# Editing a minibinder against an Acetobacteraceae Rap1a domain protein

The target was a Rap1a immunity protein domain-containing protein from an Acetobacteraceae bacterium, and the binder was a 77-residue minibinder.

Target sequence: MKFSIKKSVLLASLLPAACFFFSSPQASAQRISKINGETLNHLCSTPKQFPICDAYLSGVADSEVWAAKYDEKVTRQAVPEAFCVPPAQSLGQMRGLVSAWLKAHPETGKAPAGKAVYLALHGSYPCQGAAAEKPETEAQKAQ

Starting design: GFDFSDEDDLMKVFFLLRQILKKPGGDEEFFIQFAHFKLALDKGDSKGALKALKKIVKNFKDKYEPAKELLEIIDKN

Modelled complex:
């Protein structure tokens, strides 16, 4: 037992410098600077933070809508959206559904906030069928 | 100045932001500036929206293609 210390000391002197320099501060700084599903759920459950939560959620919803329009313009083919938020949906209703979904899916708490919102919107606002890029009511009227 | 009333520019900006949004390793600065971008856009504040986009792009060192393309749109205006 005591006789193995000399060999371990040589290896330890090389490893401590590398570990301190490469592994500790970079991992901690990267984790601290991230917004994840847990942080998002907290923001979307705190009334003083509702304006920033609502802006983020509606921005993500807009990104899917506008990006699908861009894809369709470039490819000249309909592109399915990942979720279908009804036009009449209020920001408060969307915040409530996303918050409830995140609470029900704690496994998404470690995911980046953008991914967590996509999963929450996909689960909360399913589109009709494989080609449901339009709301059901608009598609029914078109027929 | 950059004018978000042009639907072609708006579509492309949101397409690029969606790519950045889905990128693994999202950070607090992107979250904050993306929310500020949306708030400015809703108010018709083109200068505020452009400022938020510039801050988003700063985080990517001009080597991530969606951010590089976004910078090109910003610099055109």
């Amino acid at each position: 037992m005591k006789f193995s210390i000399k060999k371990s000391v040589l290896l330890a002197s090389l490893l401590p410098a590398a570990c301190f320099f490469f592994s500790s501060p970079q991992a901690s700084a990267q984790r601290i600077s991230k917004i994840n599903g847990e942080t998002l759920n907290h923001l979307c459950s705190t009334p003083k933070q509702f304006p920033i939560c609502d802006a983020y959620l509606s921005g993500v919803a807009d990104s899917e809508v506008w990006a699908a329009k861009y894809d369709e313009k470039v490819t000249r083919q309909a592109v399915p959206e990942a979720f279908c938020v009804p036009p009449a949906q209020s920001l408060g209703q969307m915040r409530g559904l996303v918050s409830a979904w995140l609470k029900a899916h704690p496994e998404t708490g470690k995911a980046p906030a953008g991914k967590a919102v996509y999963l929450a919107l996909h689960g909360s606002y399913p589109c009709q069928g494989a080609a449901a890029e339009k709301p059901e009511t608009e598609a029914q009227k078109a027929q | 100045g950059f004018d978000f009333s042009d639907e072609d520019d708006l579509m492309k900006v949101f397409f690029l932001l969606r790519q950045i949004l889905k990128k693994p390793g999202g950070d607090e600065e992107f979250f904050i500036q993306f929310a500020h971008f949306k708030l400015a856009l809703d108010k018709g504040d083109s200068k505020g929206a452009l400022k938020a986009l510039k801050k988003i792009v700063k985080n990517f060192k001009d080597k991530y293609e969606p951010a590089k393309e976004l910078l090109e749109i910003i610099d055109k205006n």

All structures and binding outcomes here are predictions from modelled interfaces, not measurements.

The binder met a mostly helical surface with two of its own helices. On helix 1, E7, L10, M11 and F14 gathered around target W66, while R18 formed salt bridges with target E64 and D71. On helix 2, F31 and F34 lay against target Y56, and K38 paired with target D62. Each trial edited the best design so far, called the reference, and was compared with it.

## Trial 1: K38Y

As I read the prediction, K38Y was a large loss for binding. The lysine had lain along target A55, S58 and G59 and ended in a salt bridge with D62. The variant could not be placed reliably, so its contacts are unknown, but a neutral ring cannot supply that charge pairing.

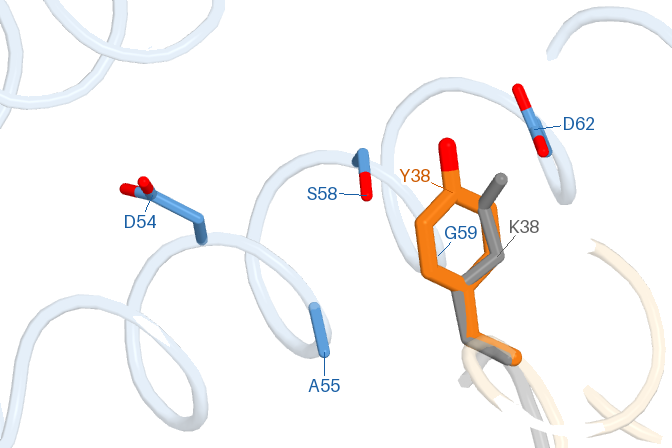
K38Y laid onto the earlier pose near target A55, S58, G59 and D62, with the old side chain gray, the new one orange and target residues blue. Throughout, dashed lines are the polar contacts of just the one model drawn; the text follows the consensus of the predictions, so the two can differ.

## Trial 2: D8E/M11I/F14Y

The computed verdict on D8E/M11I/F14Y was strongly detrimental. These helix 1 positions all kept their partners: E8 paired with target K73, I11 touched W66, K69 and Y70, and Y14 touched D62, S63 and W66. The contacts neither explain the loss nor single out an edit.

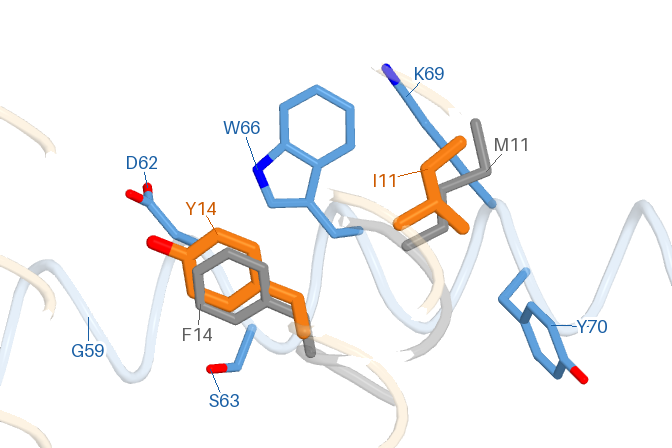
F14Y and M11I beside target D62, S63, W66, K69 and Y70.

## Trial 3: M11Y

After M11Y, the modelled interface was much less stable. Tyrosine met the same target residues as methionine, W66, K69 and Y70. Binder K38 gained a hydrogen bond to target S58, but binder E7 lost touch with W66. A rigid ring may fit between these large side chains less well than a flexible chain.

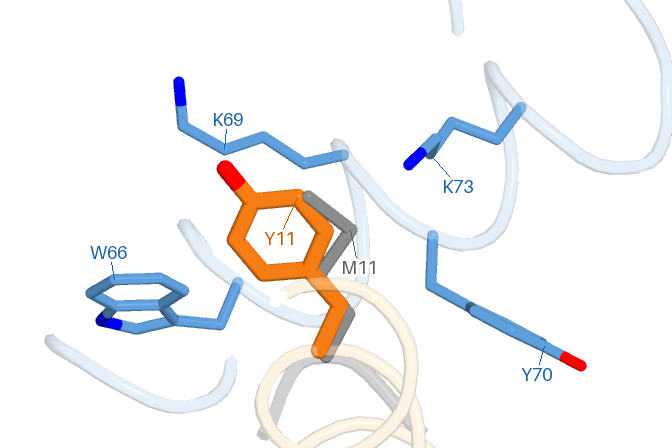
M11Y among target W66, K69, Y70 and K73.

## Trial 4: L21V/K38M

According to the prediction, L21V/K38M bound far worse than the reference. Leucine had rested on target Y56 and V60, which the shorter valine only grazed. Methionine kept target A55 and G59 but lost S58 and the D62 salt bridge, and binder R18 lost its bridge to target D71. Either edit could have been costly.

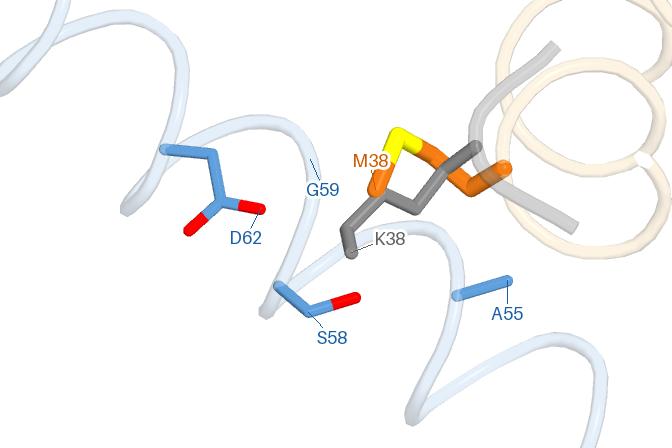
K38M beside target A55, S58, G59 and D62.

## Trial 5: D9I/F15Y/F31V

In the D9I/F15Y/F31V variant, predicted recognition of the target improved, and it became the reference. Position 9 made no lasting target contact in either form, and Y15 kept the phenylalanine's partners, target A67, Y70 and D71. V31 held target I35 and Y56 but gave up L40 and L43. The pose shifted, perhaps to a better seating, though no single edit can be credited.

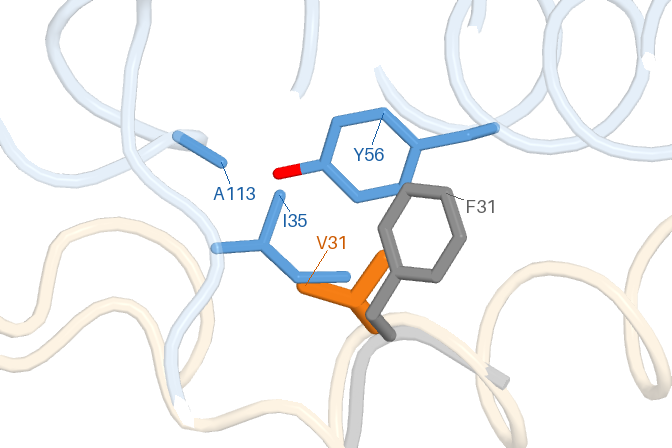
F31V, with the old binder laid onto the new pose, near target I35, Y56 and A113.

## Trial 6: M11W/K23L

The M11W/K23L variant's predicted affinity sank far below the reference. Tryptophan kept target W66, K69 and Y70 and also reached K73, and the pose shifted. Position 23 stayed clear of the target. Together with M11Y, this suggests that a ring at position 11 is unwelcome, although K23L may have contributed.

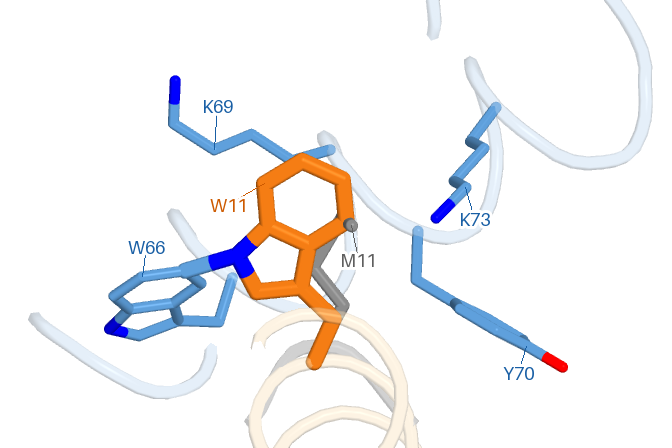
M11W among target W66, K69, Y70 and K73.

## Trial 7: E7R/L10V/F60L

To my eye, the model showed E7R/L10V/F60L as a loss for binding. Positions 7 and 10 still touched target W66, but arginine brought a positive charge near target K69. Repulsion is a plausible cause, as is valine's smaller surface. Binder position 60, on helix 3, was outside the interface before and after.

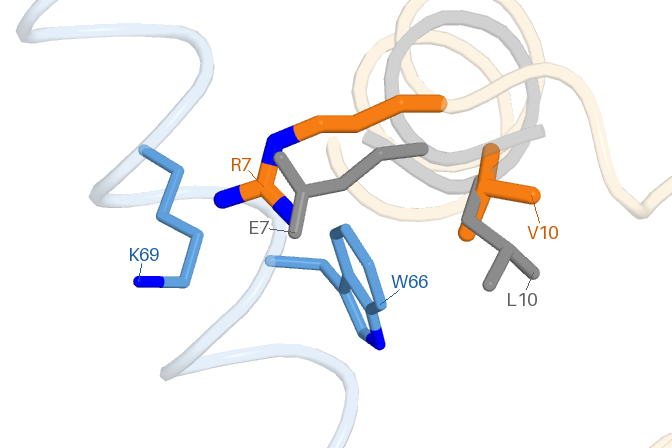
E7R and L10V near target W66 and K69.

## Trial 8: F14D/K23D/F60L

For F14D/K23D/F60L, the predicted verdict was severely detrimental, and no dependable pose emerged. Of the edited residues, only F14 had held the target, at D62, S63 and W66. Aspartate would remove that ring and put a negative charge beside D62, making F14D the likeliest cause, though it was not tested alone.

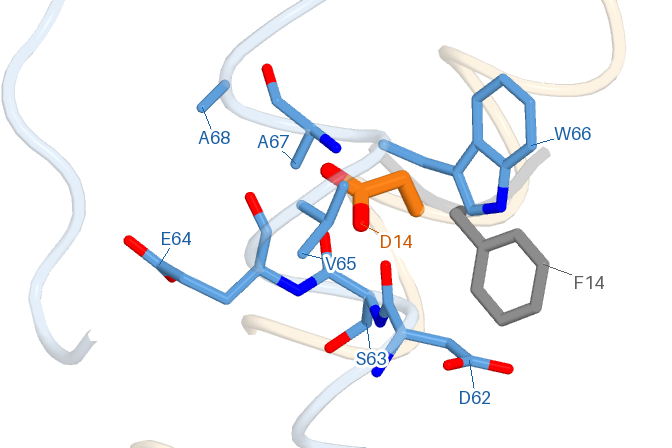
F14D laid onto the earlier pose, near target D62, S63 and W66.

## Trial 9: P24A

With P24A, the modelled interface was more stable, and the edit was carried forward. Proline, at the end of helix 1, had only brushed target P112, and alanine made no steady contact. The gains lay next door: binder G25 formed backbone hydrogen bonds to target Y56 and G114, and binder K22 reached target A142. Removing proline's constraint probably let the adjoining loop settle against the target.

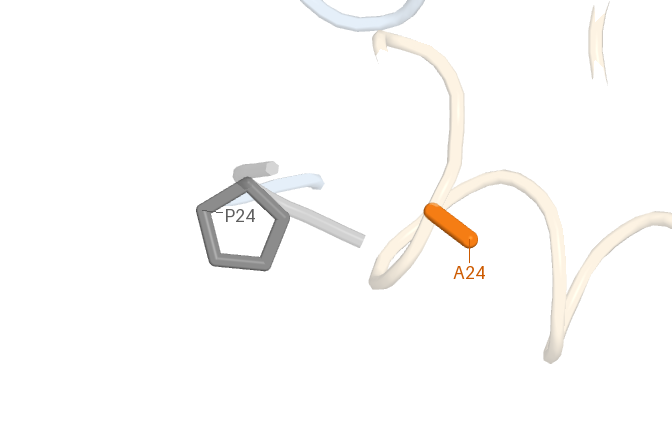
P24A, with the old binder laid onto the new pose and no target residue close enough to draw.

## Trial 10: L21F

The prediction had L21F binding worse than the reference. Phenylalanine kept leucine's contacts with target Y56 and V60 and added G114, Y118 and A142, but binder G25 lost its hydrogen bond to Y56. The ring may have crowded the loop, costing more than the extra contacts returned.

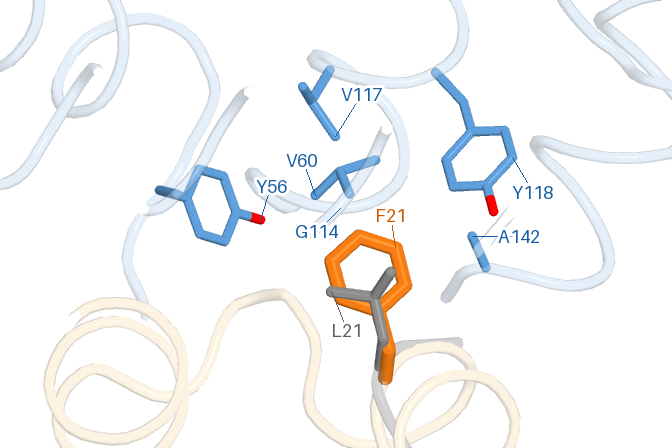
L21F among target Y56, V60, G114, Y118 and A142.

## Trial 11: K63R

With K63R, computed recognition of the target was about equal to that of the reference, which stayed in place. Neither side chain at this helix 3 position engaged the target steadily, and the charge was conserved, so there was presumably little to change.

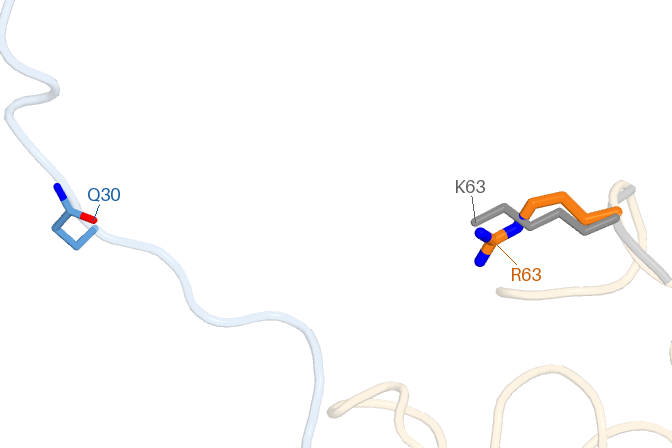
K63R with target Q30.

## Trial 12: E7A/G25V

The expected affinity of E7A/G25V fell far below the reference. Alanine scarcely reached target W66, which glutamate had rested against. V25 touched target P112 and G114 and kept the backbone bond to G114, but the bond to Y56 vanished, as did binder L21's contact with Y56. This loop may need glycine's small size and flexibility, although E7A could share the blame.

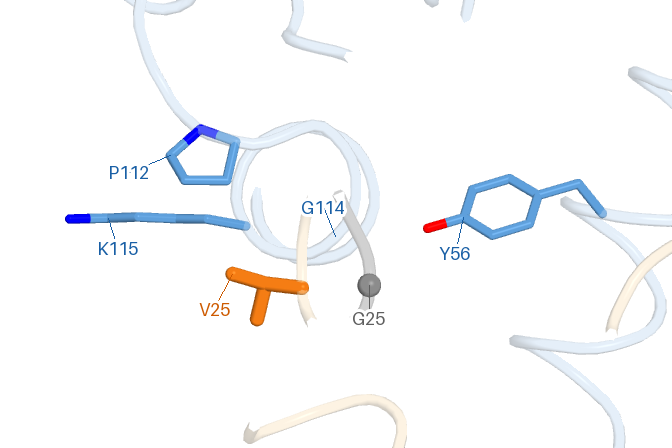
G25V near target Y56, P112, G114 and K115.

## Trial 13: R18H/E28Y

The way I see it, R18H/E28Y was a predicted gain for binding, and both edits entered the reference. Histidine still lay against target S63 and A67, but replaced arginine's salt bridges to E64 and D71 with hydrogen bonds to E64 and Y118. On helix 2, Y28 kept contact with target S33 and I35 and added a backbone hydrogen bond to S33. Either edit may have driven the gain, which came despite the lost salt bridges.

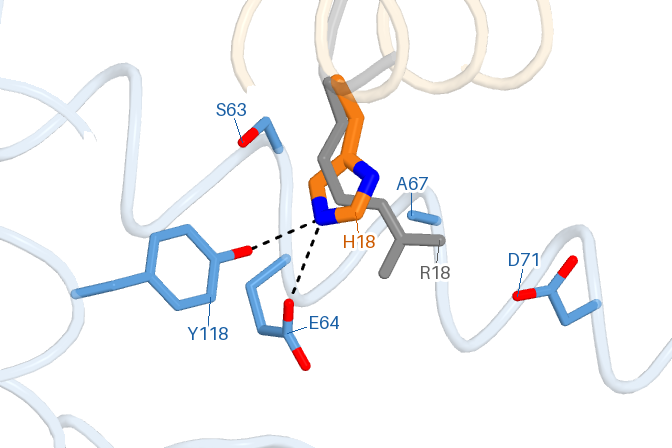
R18H among target S63, E64, A67, D71 and Y118.

## Trial 14: Y15F/F34V/L39K

The model's verdict on Y15F/F34V/L39K was heavily detrimental. F15 kept target A67 and Y70, and K39 kept A55. Valine at position 34, however, held only Y56, where phenylalanine had also covered G59 and V60. Binder H18 lost its bond to target Y118, and binder L21 left Y56. I suspect the missing ring, since target G59 has no side chain and leaves a space to fill, but F34V was not isolated.

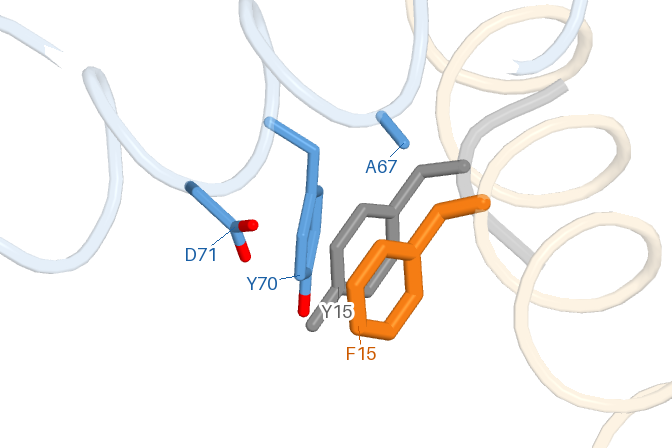
Y15F beside target A67, Y70 and D71.

## Trial 15: H18N

After H18N, the interface was predicted to be about as stable as before, and the reference kept histidine. Asparagine retained the contacts with target S63 and A67 and the hydrogen bond to Y118, while bonding to S63 instead of E64. One polar partner apparently served as well as the other.

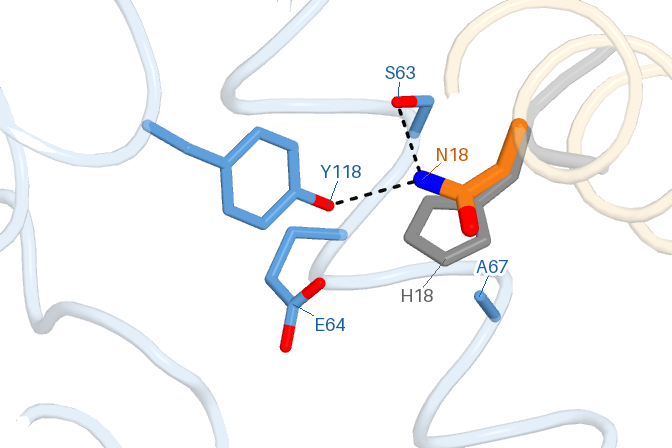
H18N among target S63, E64, A67 and Y118.

## Trial 16: H18K/Y28E/V31F

By the prediction, H18K/Y28E/V31F bound much like the reference, and it was not adopted. Lysine traded histidine's hydrogen bonds for salt bridges to target E64 and E136. E28 kept the backbone bond to target S33 but no longer rested against S33 or I35, while F31 added target L40, L43 and I52. Binder L21 and G25 both lost their hold on target Y56. Gains and losses may have cancelled.

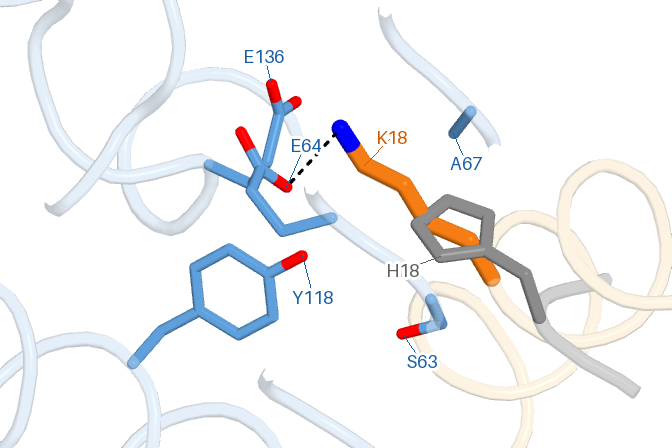
H18K near target S63, E64, A67, Y118 and E136.

## The final design

The best design came from trial 13 and carried D9I/F15Y/R18H/P24A/E28Y/F31V. It was predicted to bind far better than the start, with a confidently modelled interface.

Final sequence: GFDFSDEDILMKVFYLLHQILKKAGGDYEFVIQFAHFKLALDKGDSKGALKALKKIVKNFKDKYEPAKELLEIIDKN

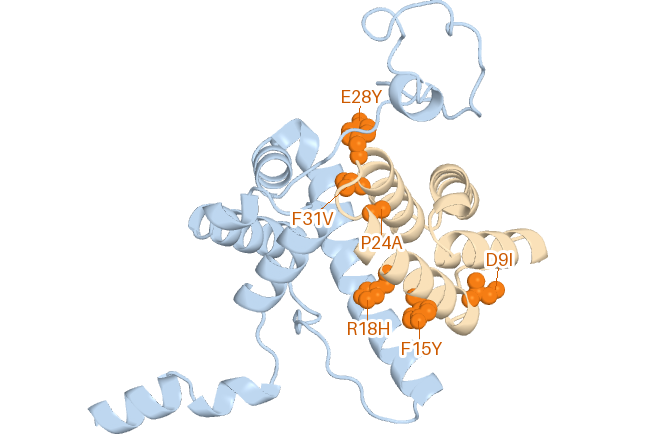
The final complex, with the target pale blue, the binder pale orange and side chains that differ from the start as orange spheres.

## What this target wants

On helix 1, the predictions favor keeping E7, L10, M11 and F14 around target W66, with flexible methionine at 11 and phenylalanine at 14. Leucine suits position 21, against target Y56 and V60. Position 18 appears to accept several polar side chains near target E64 and Y118.

In the turn, they favor alanine over proline at 24, and glycine at 25, whose backbone bonds to target Y56 and G114. On helix 2, they favor an aromatic ring at 34 over target G59 and V60, and lysine at 38 for target D62. Binder Y15, Y28 and V31 belonged to improved designs, but their separate worth is unknown.

The predictions argue against rings at binder positions 11, 21 and 38. Less certainly, because these edits came in groups, they argue against shrinking 21 or 34, enlarging 25, and placing like charges beside target D62 or K69.